# Tuning a nanobody against a GNAT acetyltransferase

The target was a GNAT family acetyltransferase from Bacteroidota, possibly a single domain of the protein.

Target sequence: MQAWHGKQVGQLLYEKAIQIARERELEYVWLGVWEENTRALRFYEKNGFSPFDKHIFKLGNDEQTDIMVKKSLK

Starting nanobody (VHH), numbered sequentially like the target: QVQLVESGGGSVQAGGSLRLSCAASGNTKSLLDMGWFRQGPGKEREGVASIKTRGGSTYYTDSVKGRFTISQDNAKNTIYLQMNSLKPEDTAMYFCAGRTFTIQLPLTVELFDYWGRGTQVTVSS

Predicted starting complex, target first:
Amino acid sequence: MQAWHGKQVGQLLYEKAIQIARERELEYVWLGVWEENTRALRFYEKNGFSPFDKHIFKLGNDEQTDIMVKKSLK
Amino acid sequence: QVQLVESGGGSVQAGGSLRLSCAASGNTKSLLDMGWFRQGPGKEREGVASIKTRGGSTYYTDSVKGRFTISQDNAKNTIYLQMNSLKPEDTAMYFCAGRTFTIQLPLTVELFDYWGRGTQVTVSS
Repeated sequence: MQAWHGKQVGQLLYEKAIQIARERELEYVWLGVWEENTRALRFYEKNGFSPFDKHIFKLGNDEQTDIMVKKSLK
Repeated sequence: QVQLVESGGGSVQAGGSLRLSCAASGNTKSLLDMGWFRQGPGKEREGVASIKTRGGSTYYTDSVKGRFTISQDNAKNTIYLQMNSLKPEDTAMYFCAGRTFTIQLPLTVELFDYWGRGTQVTVSS
């Protein structure tokens, strides 16, 4: 397991995020993820997140889109 | 892969100012949140300020509100921490951090996955 860097630790970070959200009694966890980060998007879909919005931003000559996904903790 | 490199640390007298910089390199379009964390002697690392790289929303821990300002220059893939009215209690190693997602927990140390090596800030009375 890579310790502190990169999306290769995604499962561990995901589990910590859910743990913290439950401890704080949140009804939902929502995430924004860059649309080009397809590995992360597939990971969150497998873990019960569903898309609900897009945020589109211009960065110089490029247009970048972030996909918003959420998961109910109930 | 993303790499983060901090600069701008140093020693100042209480009441002084410093500006920290953190340059990101690599797949920087994947970074959705960046922030500053600090660790004082014998203390746990704590969140100081964070910023959404797209949209620019900022978050601050209470002890720095009104004194510190986080900002970004997206063209340079760099965030900054302007630290004014520094106090001895601000003495710490300051770390730049980033993550490839944004989430409703903006200053939670455990949820950042990219880290710089840190830059020391020392405030003498």

The site on the target combined a helical face, bearing L13, K16, A17, I20, A21 and R24, with neighboring strands that included Y28 to W34, F57, D62, Q64 and D66. The nanobody's CDR3 reached both the helix and the strands, while CDR1 and CDR2 lay near the target's W34 and D66.

All structures and binding outcomes here were predicted by computer, and none was measured. Each step made one or more replacements in the parent, meaning the best design up to that point, and was judged against it.

## Step 1: I103P

The binder's I103, in CDR3, rested against the target's V29 and L31. When I103P was introduced, the predicted complex was weaker, and the parent was kept.

Proline only grazed the target's W30 and L31, and the binder's L32 and Q104 also lost some packing. With its restricted backbone and no amide hydrogen, proline probably suited this stretch alongside a target strand poorly.

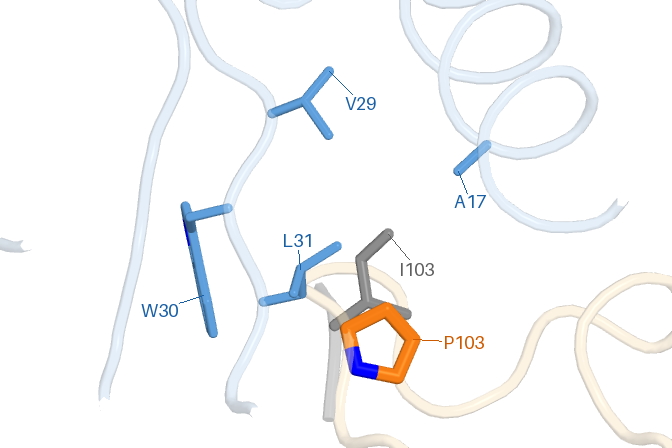
I103P beside target V29, W30 and L31, with the old side chain in gray, the new one in orange and target residues in blue. The close-ups each come from a single predicted structure, whose polar contacts are dashed; the text counts only contacts that most of the models share.

## Step 2: L111S

L111, in the binder's CDR3, lay against K16, A17 and I20 of the target helix. For the L111S variant, predicted binding deteriorated, so it was dropped.

No reliable bound arrangement emerged. A small, polar serine presumably could not cover the nonpolar surface that leucine had buried.

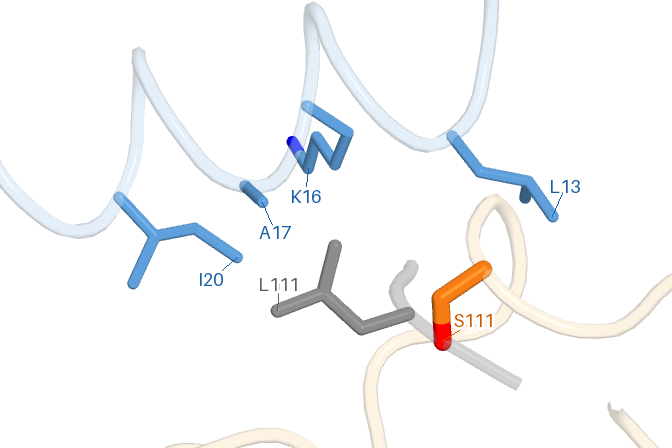
L111S with target L13, K16, A17 and I20.

## Step 3: Q104V

The binder's Q104, in CDR3, touched the target's L26 and W30 and formed hydrogen bonds with both the backbone and side chain of W30. With Q104V made, the binder was expected to bind worse, and the parent stayed.

The variant could not be placed with confidence. Valine is shorter than glutamine and its side chain cannot form hydrogen bonds, so it likely removed a polar anchor.

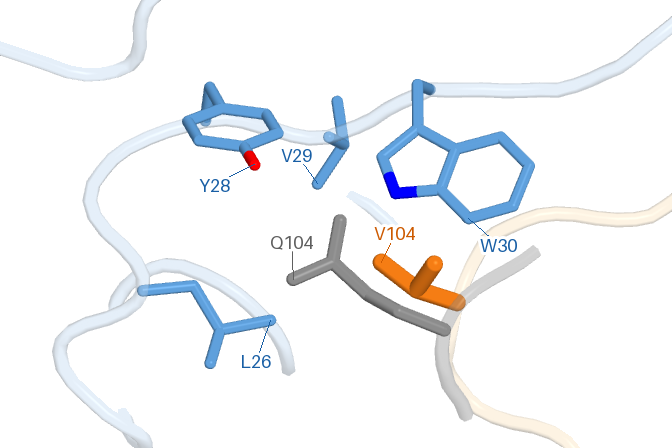
Q104V with target L26, Y28, V29 and W30.

## Step 4: S30G/L111G

The binder's S30, in CDR1, leaned on the target's W34, while L111 covered the helix. Next to the parent, the S30G/L111G variant bound worse in the prediction and was set aside.

Its position on the target was uncertain. Losing the leucine was a plausible cause, given step 2, but the two glycines were not tested separately.

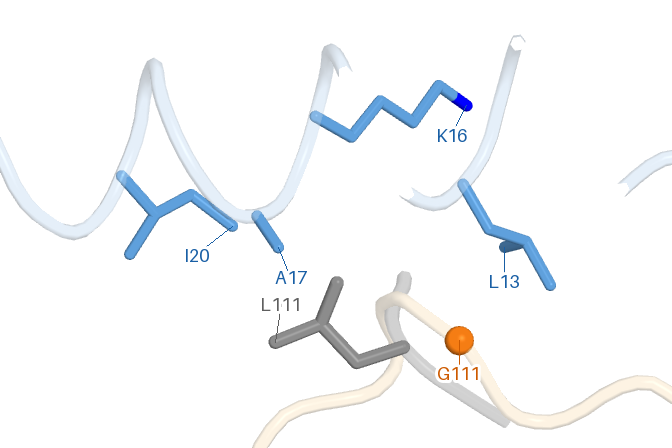
L111G, laid onto the earlier design's pose, with target L13, K16, A17 and I20.

## Step 5: D113E

D113, in the binder's CDR3, touched the target's L13. Predicted affinity after D113E stood above that of the parent, and this variant became the new parent.

Glutamate touched the same residue, so the contacts did not explain the gain. Its extra methylene may have fitted against the leucine while letting the charge sit farther away.

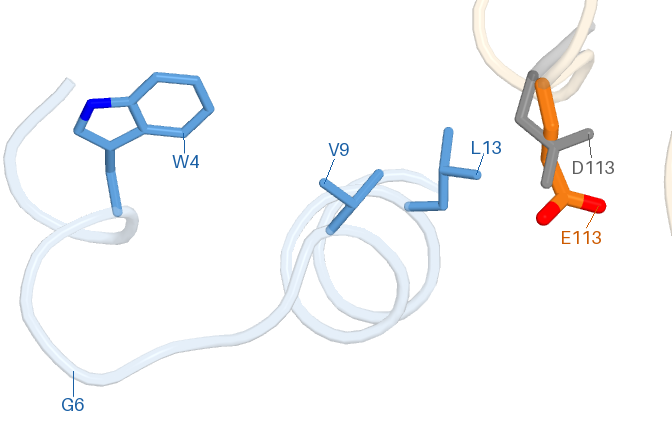
D113E with target W4, G6, V9 and L13.

## Step 6: L32Y/F101W

The binder's L32, in CDR1, nestled against the target's G32, V33, W34 and D66, and F101, in CDR3, met the target's L31. When L32Y/F101W went into the binder, computed affinity fell, and neither replacement was kept.

Tyrosine barely reached the target's G32 and W34, while tryptophan lay on V9, L13 and A17 instead of L31. The binder's K29 and S30 lost their packing on W34, and its R54 traded packing on Q64 for a hydrogen bond. The added bulk may have unseated CDR1, though either replacement could have been responsible.

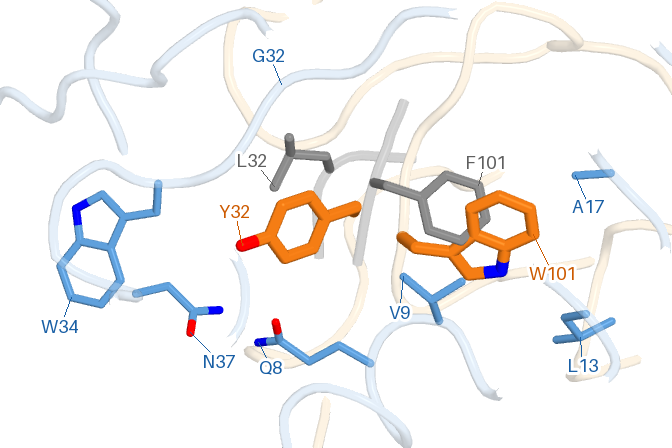
L32Y/F101W with target V9, L13, A17, G32 and W34.

## Step 7: K29N/E110W

The binder's K29, in CDR1, touched the target's W34 and Q64 and made a salt bridge with D62. E110, in CDR3, lay against the target's K16. With K29N/E110W introduced, the modelled complex was weaker, leaving the parent in place.

Asparagine retained only the W34 contact, and tryptophan still touched K16. Each replacement removed a charge near an opposite one on the target, so either might have contributed.

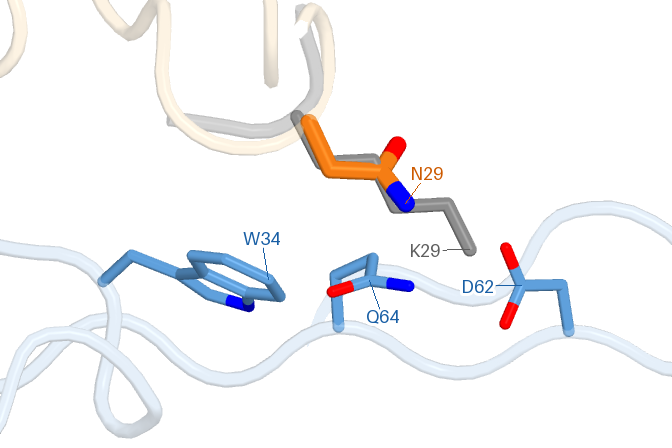
K29N with target W34, D62 and Q64.

## Step 8: R54N

R54, in the binder's CDR2, lay along the target's F57, Q64 and D66, forming a salt bridge with D66. For the R54N variant, binding was predicted to deteriorate, and it went no further.

Asparagine still touched F57 and formed a hydrogen bond with D66, but no longer packed against Q64. A neutral hydrogen bond apparently could not substitute for arginine's charge and reach.

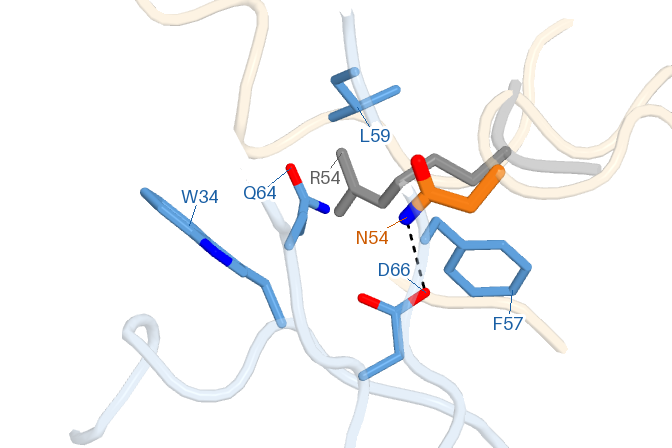
R54N with target F57, Q64 and D66.

## Step 9: S30G/F101S

The binder's S30 sat against the target's W34, and F101 against the target's L31. Once S30G/F101S was made, the binder was expected to bind worse, so the parent remained.

Glycine hardly touched W34, although serine still reached L31. The binder's L32 lost packing on the target's G32 and W34, and T102 exchanged packing on G32 for another hydrogen bond to its backbone. Shrinking both side chains probably loosened the fit, with the share of each unknown.

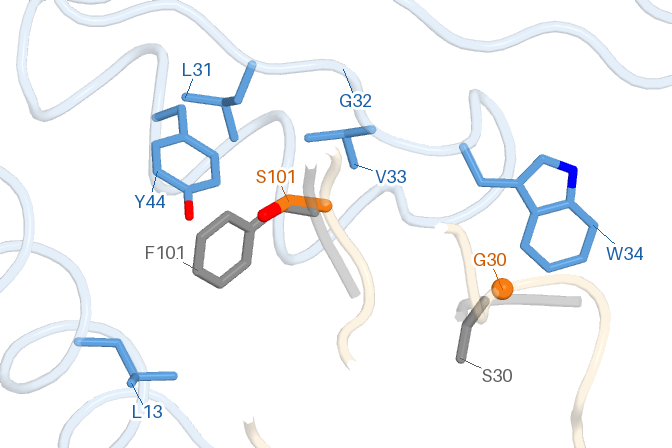
S30G/F101S with target L13, L31, G32 and W34.

## Step 10: L32K

The binder's L32 occupied the patch formed by the target's G32, V33, W34 and D66. Compared with the parent, the L32K variant was predicted to bind far worse and was discarded.

No dependable pose was found. Although an aspartate lay nearby, burying lysine's charge against a mostly nonpolar patch was probably too costly.

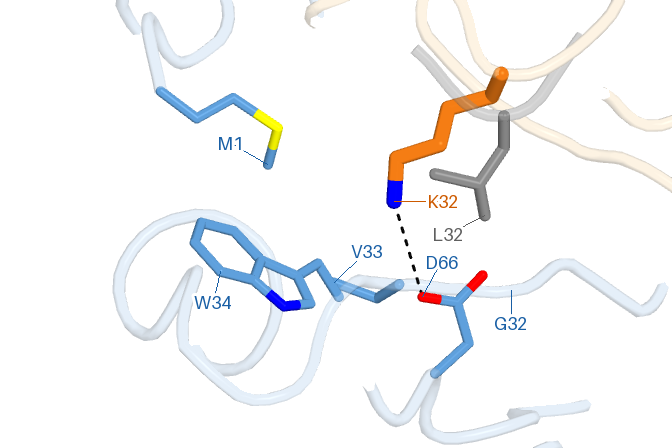
L32K with target G32, V33, W34 and D66.

## Step 11: T100S/L111M

In CDR3, the binder's T100 only brushed the target's G32, V33 and N37, and L111 now rested on K16 and A17. Computed affinity after T100S/L111M stood below that of the parent, which was retained.

Serine made no lasting contact. Methionine kept leucine's partners and added the target's L13, which the binder's F101 also reached. These extra contacts did not account for the decline. Methionine's flexibility or the loss of threonine's branching may have mattered.

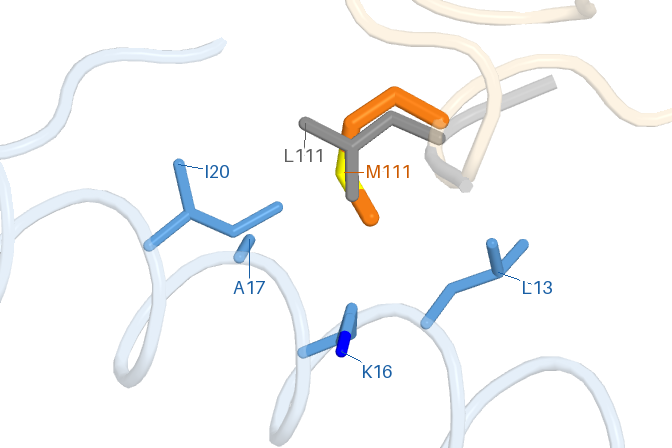
L111M with target L13, K16, A17 and I20.

## Step 12: K29F

The binder's K29 lay against the target's W34 and Q64 and paired with D62. When K29F was put into the binder, predicted affinity fell, and the lysine was kept.

Phenylalanine touched the target's W34, L59 and Q64, but the salt bridge disappeared, as did the packing of the binder's R54 on Q64. Together with step 7, this suggested that the charge pair was worth more than added nonpolar contact.

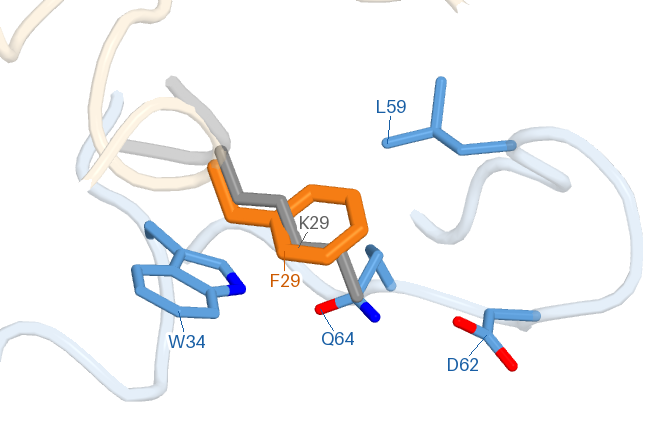
K29F with target W34, L59, D62 and Q64.

## Step 13: T100N

The binder's T100 made only glancing contact with the target's G32, V33 and N37. When T100N was introduced, the predicted complex was about as tight as before, and the parent was unchanged.

Asparagine skimmed the same residues. The binder's T102 gained a hydrogen bond to the backbone of the target's G32, while both T102 and L32 stopped packing on that glycine. Position 100 seemed peripheral enough to accept this polar substitute.

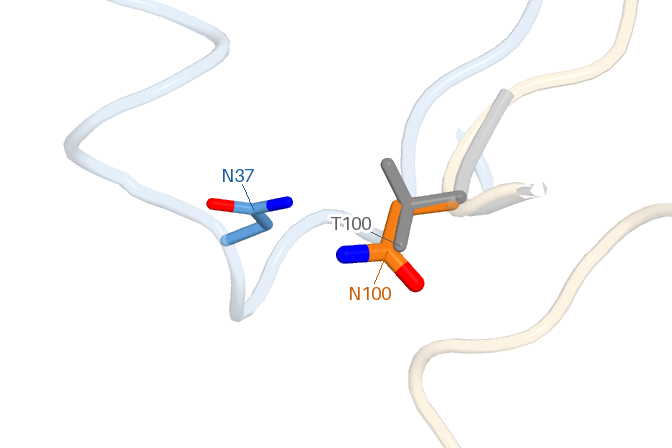
T100N with target N37.

## Step 14: T108V

T108, in the binder's CDR3, lightly touched I20 and R24 on the target helix. For the T108V variant, predicted binding improved, and it became the parent, carrying D113E with it.

Valine's contact with those residues remained light, but the binder's L111 gained the target's L13. The shifts around the target's G32 matched step 13, so they were unlikely to explain the gain alone. Exchanging a hydroxyl for a methyl plausibly suited the nonpolar I20.

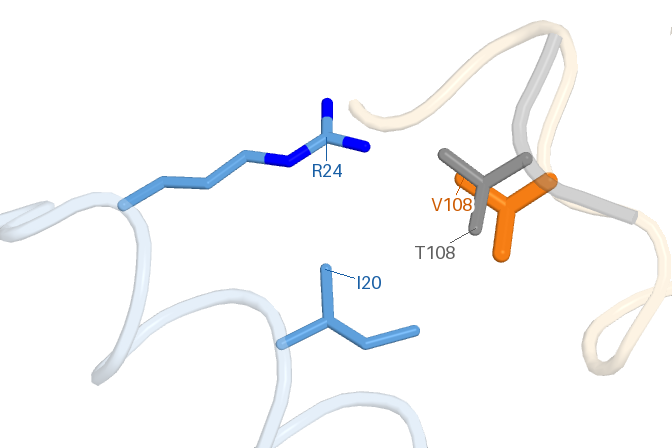
T108V with target I20 and R24.

## Step 15: L32K/Y114Q

In this parent, the binder's L32 lay against the target's V33, W34 and D66, while Y114, in CDR3, had no stable contact. With L32K/Y114Q made, the binder was expected to bind far worse, and the pair was rejected.

The bound arrangement was again unreliable. L32K alone had done similar harm in step 10, making lysine the likely cause and leaving the effect of Y114Q unknown.

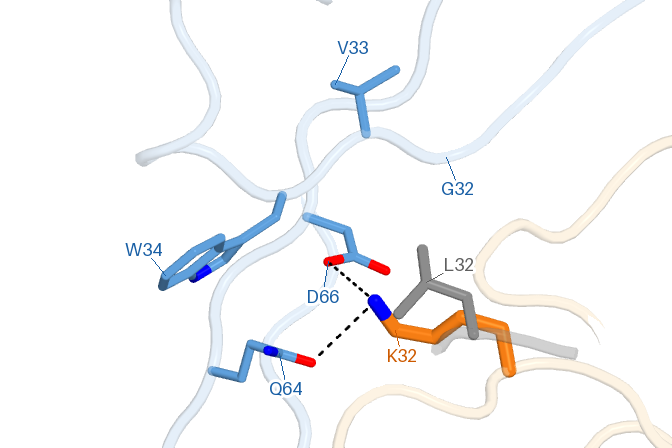
L32K with target G32, V33, W34, Q64 and D66.

## Step 16: S30A/L105I

The binder's S30 touched the target's W34, and L105, in CDR3, lay on I20 and R24. Next to the parent, the S30A/L105I variant bound better in the prediction, and both replacements were carried forward.

Alanine kept the W34 contact, while isoleucine held I20 and met A21 instead of R24. A methyl against the tryptophan ring and a branched side chain on a nonpolar part of the helix were both plausible benefits, but neither was isolated.

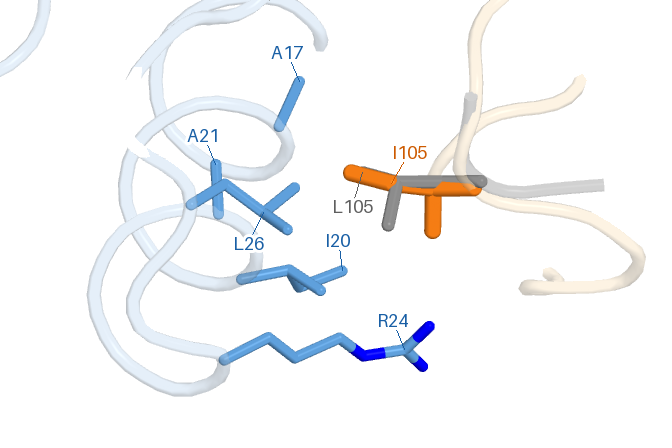
L105I with target A17, I20, A21 and R24.

## Step 17: F112W

F112, in the binder's CDR3, scarcely reached the target's L13. Predicted affinity after F112W stood roughly level with that of the parent, so phenylalanine stayed.

Tryptophan touched L13 just as lightly. The binder's L32 and T102 regained packing on the target's G32, while T102 lost a hydrogen bond there and F101 lost the target's L31. The larger ring probably lay too far from the target to help.

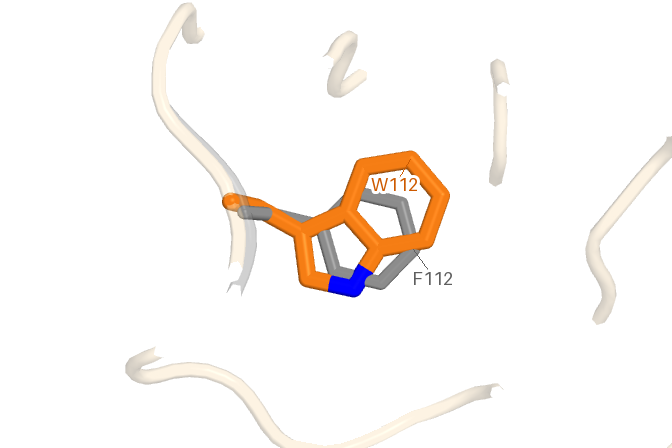
F112W, with no target residue close enough to be drawn.

## The best design

The best design came from step 16 and carried S30A/L105I/T108V/D113E. It was predicted to bind far better than the starting nanobody, with a confidently modelled interface.

Final sequence: QVQLVESGGGSVQAGGSLRLSCAASGNTKALLDMGWFRQGPGKEREGVASIKTRGGSTYYTDSVKGRFTISQDNAKNTIYLQMNSLKPEDTAMYFCAGRTFTIQIPLVVELFEYWGRGTQVTVSS

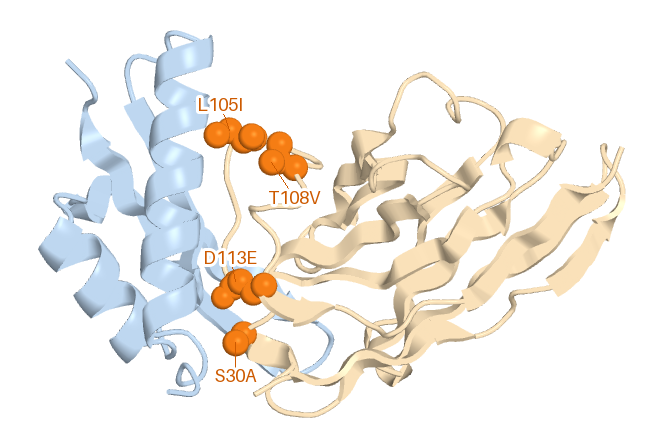
The whole final complex, with the target in pale blue, the binder in pale orange and the side chains that differ from the start as orange spheres.

## What this target wants

Along the target's strands, the predictions favored keeping the binder's original anchors. T102 bonded to the backbone of the target's G32, I103 covered V29 and L31, and Q104 supplied hydrogen bonds to W30 and, in the final design, Y28. The binder's L32 suited the patch around the target's V33, and the positive K29 and R54 paired with the target's D62 and D66.

On the helix, the predictions favored medium-sized nonpolar side chains: the binder's L111 over the target's L13, K16 and A17, and V108 beside I20. Glutamate was preferred to aspartate at binder position 113. I105 on the helix and A30 against the target's W34 were supported only as a pair, and the evidence for keeping the binder's F101 and E110 also came from combined replacements.

The predictions argued most strongly against lysine at binder position 32. They also disfavored proline at 103, valine at 104, very small residues at 111 and losing the positive charge at 29 or 54. Overall, they favored modest adjustments of shape and polarity around anchors left intact.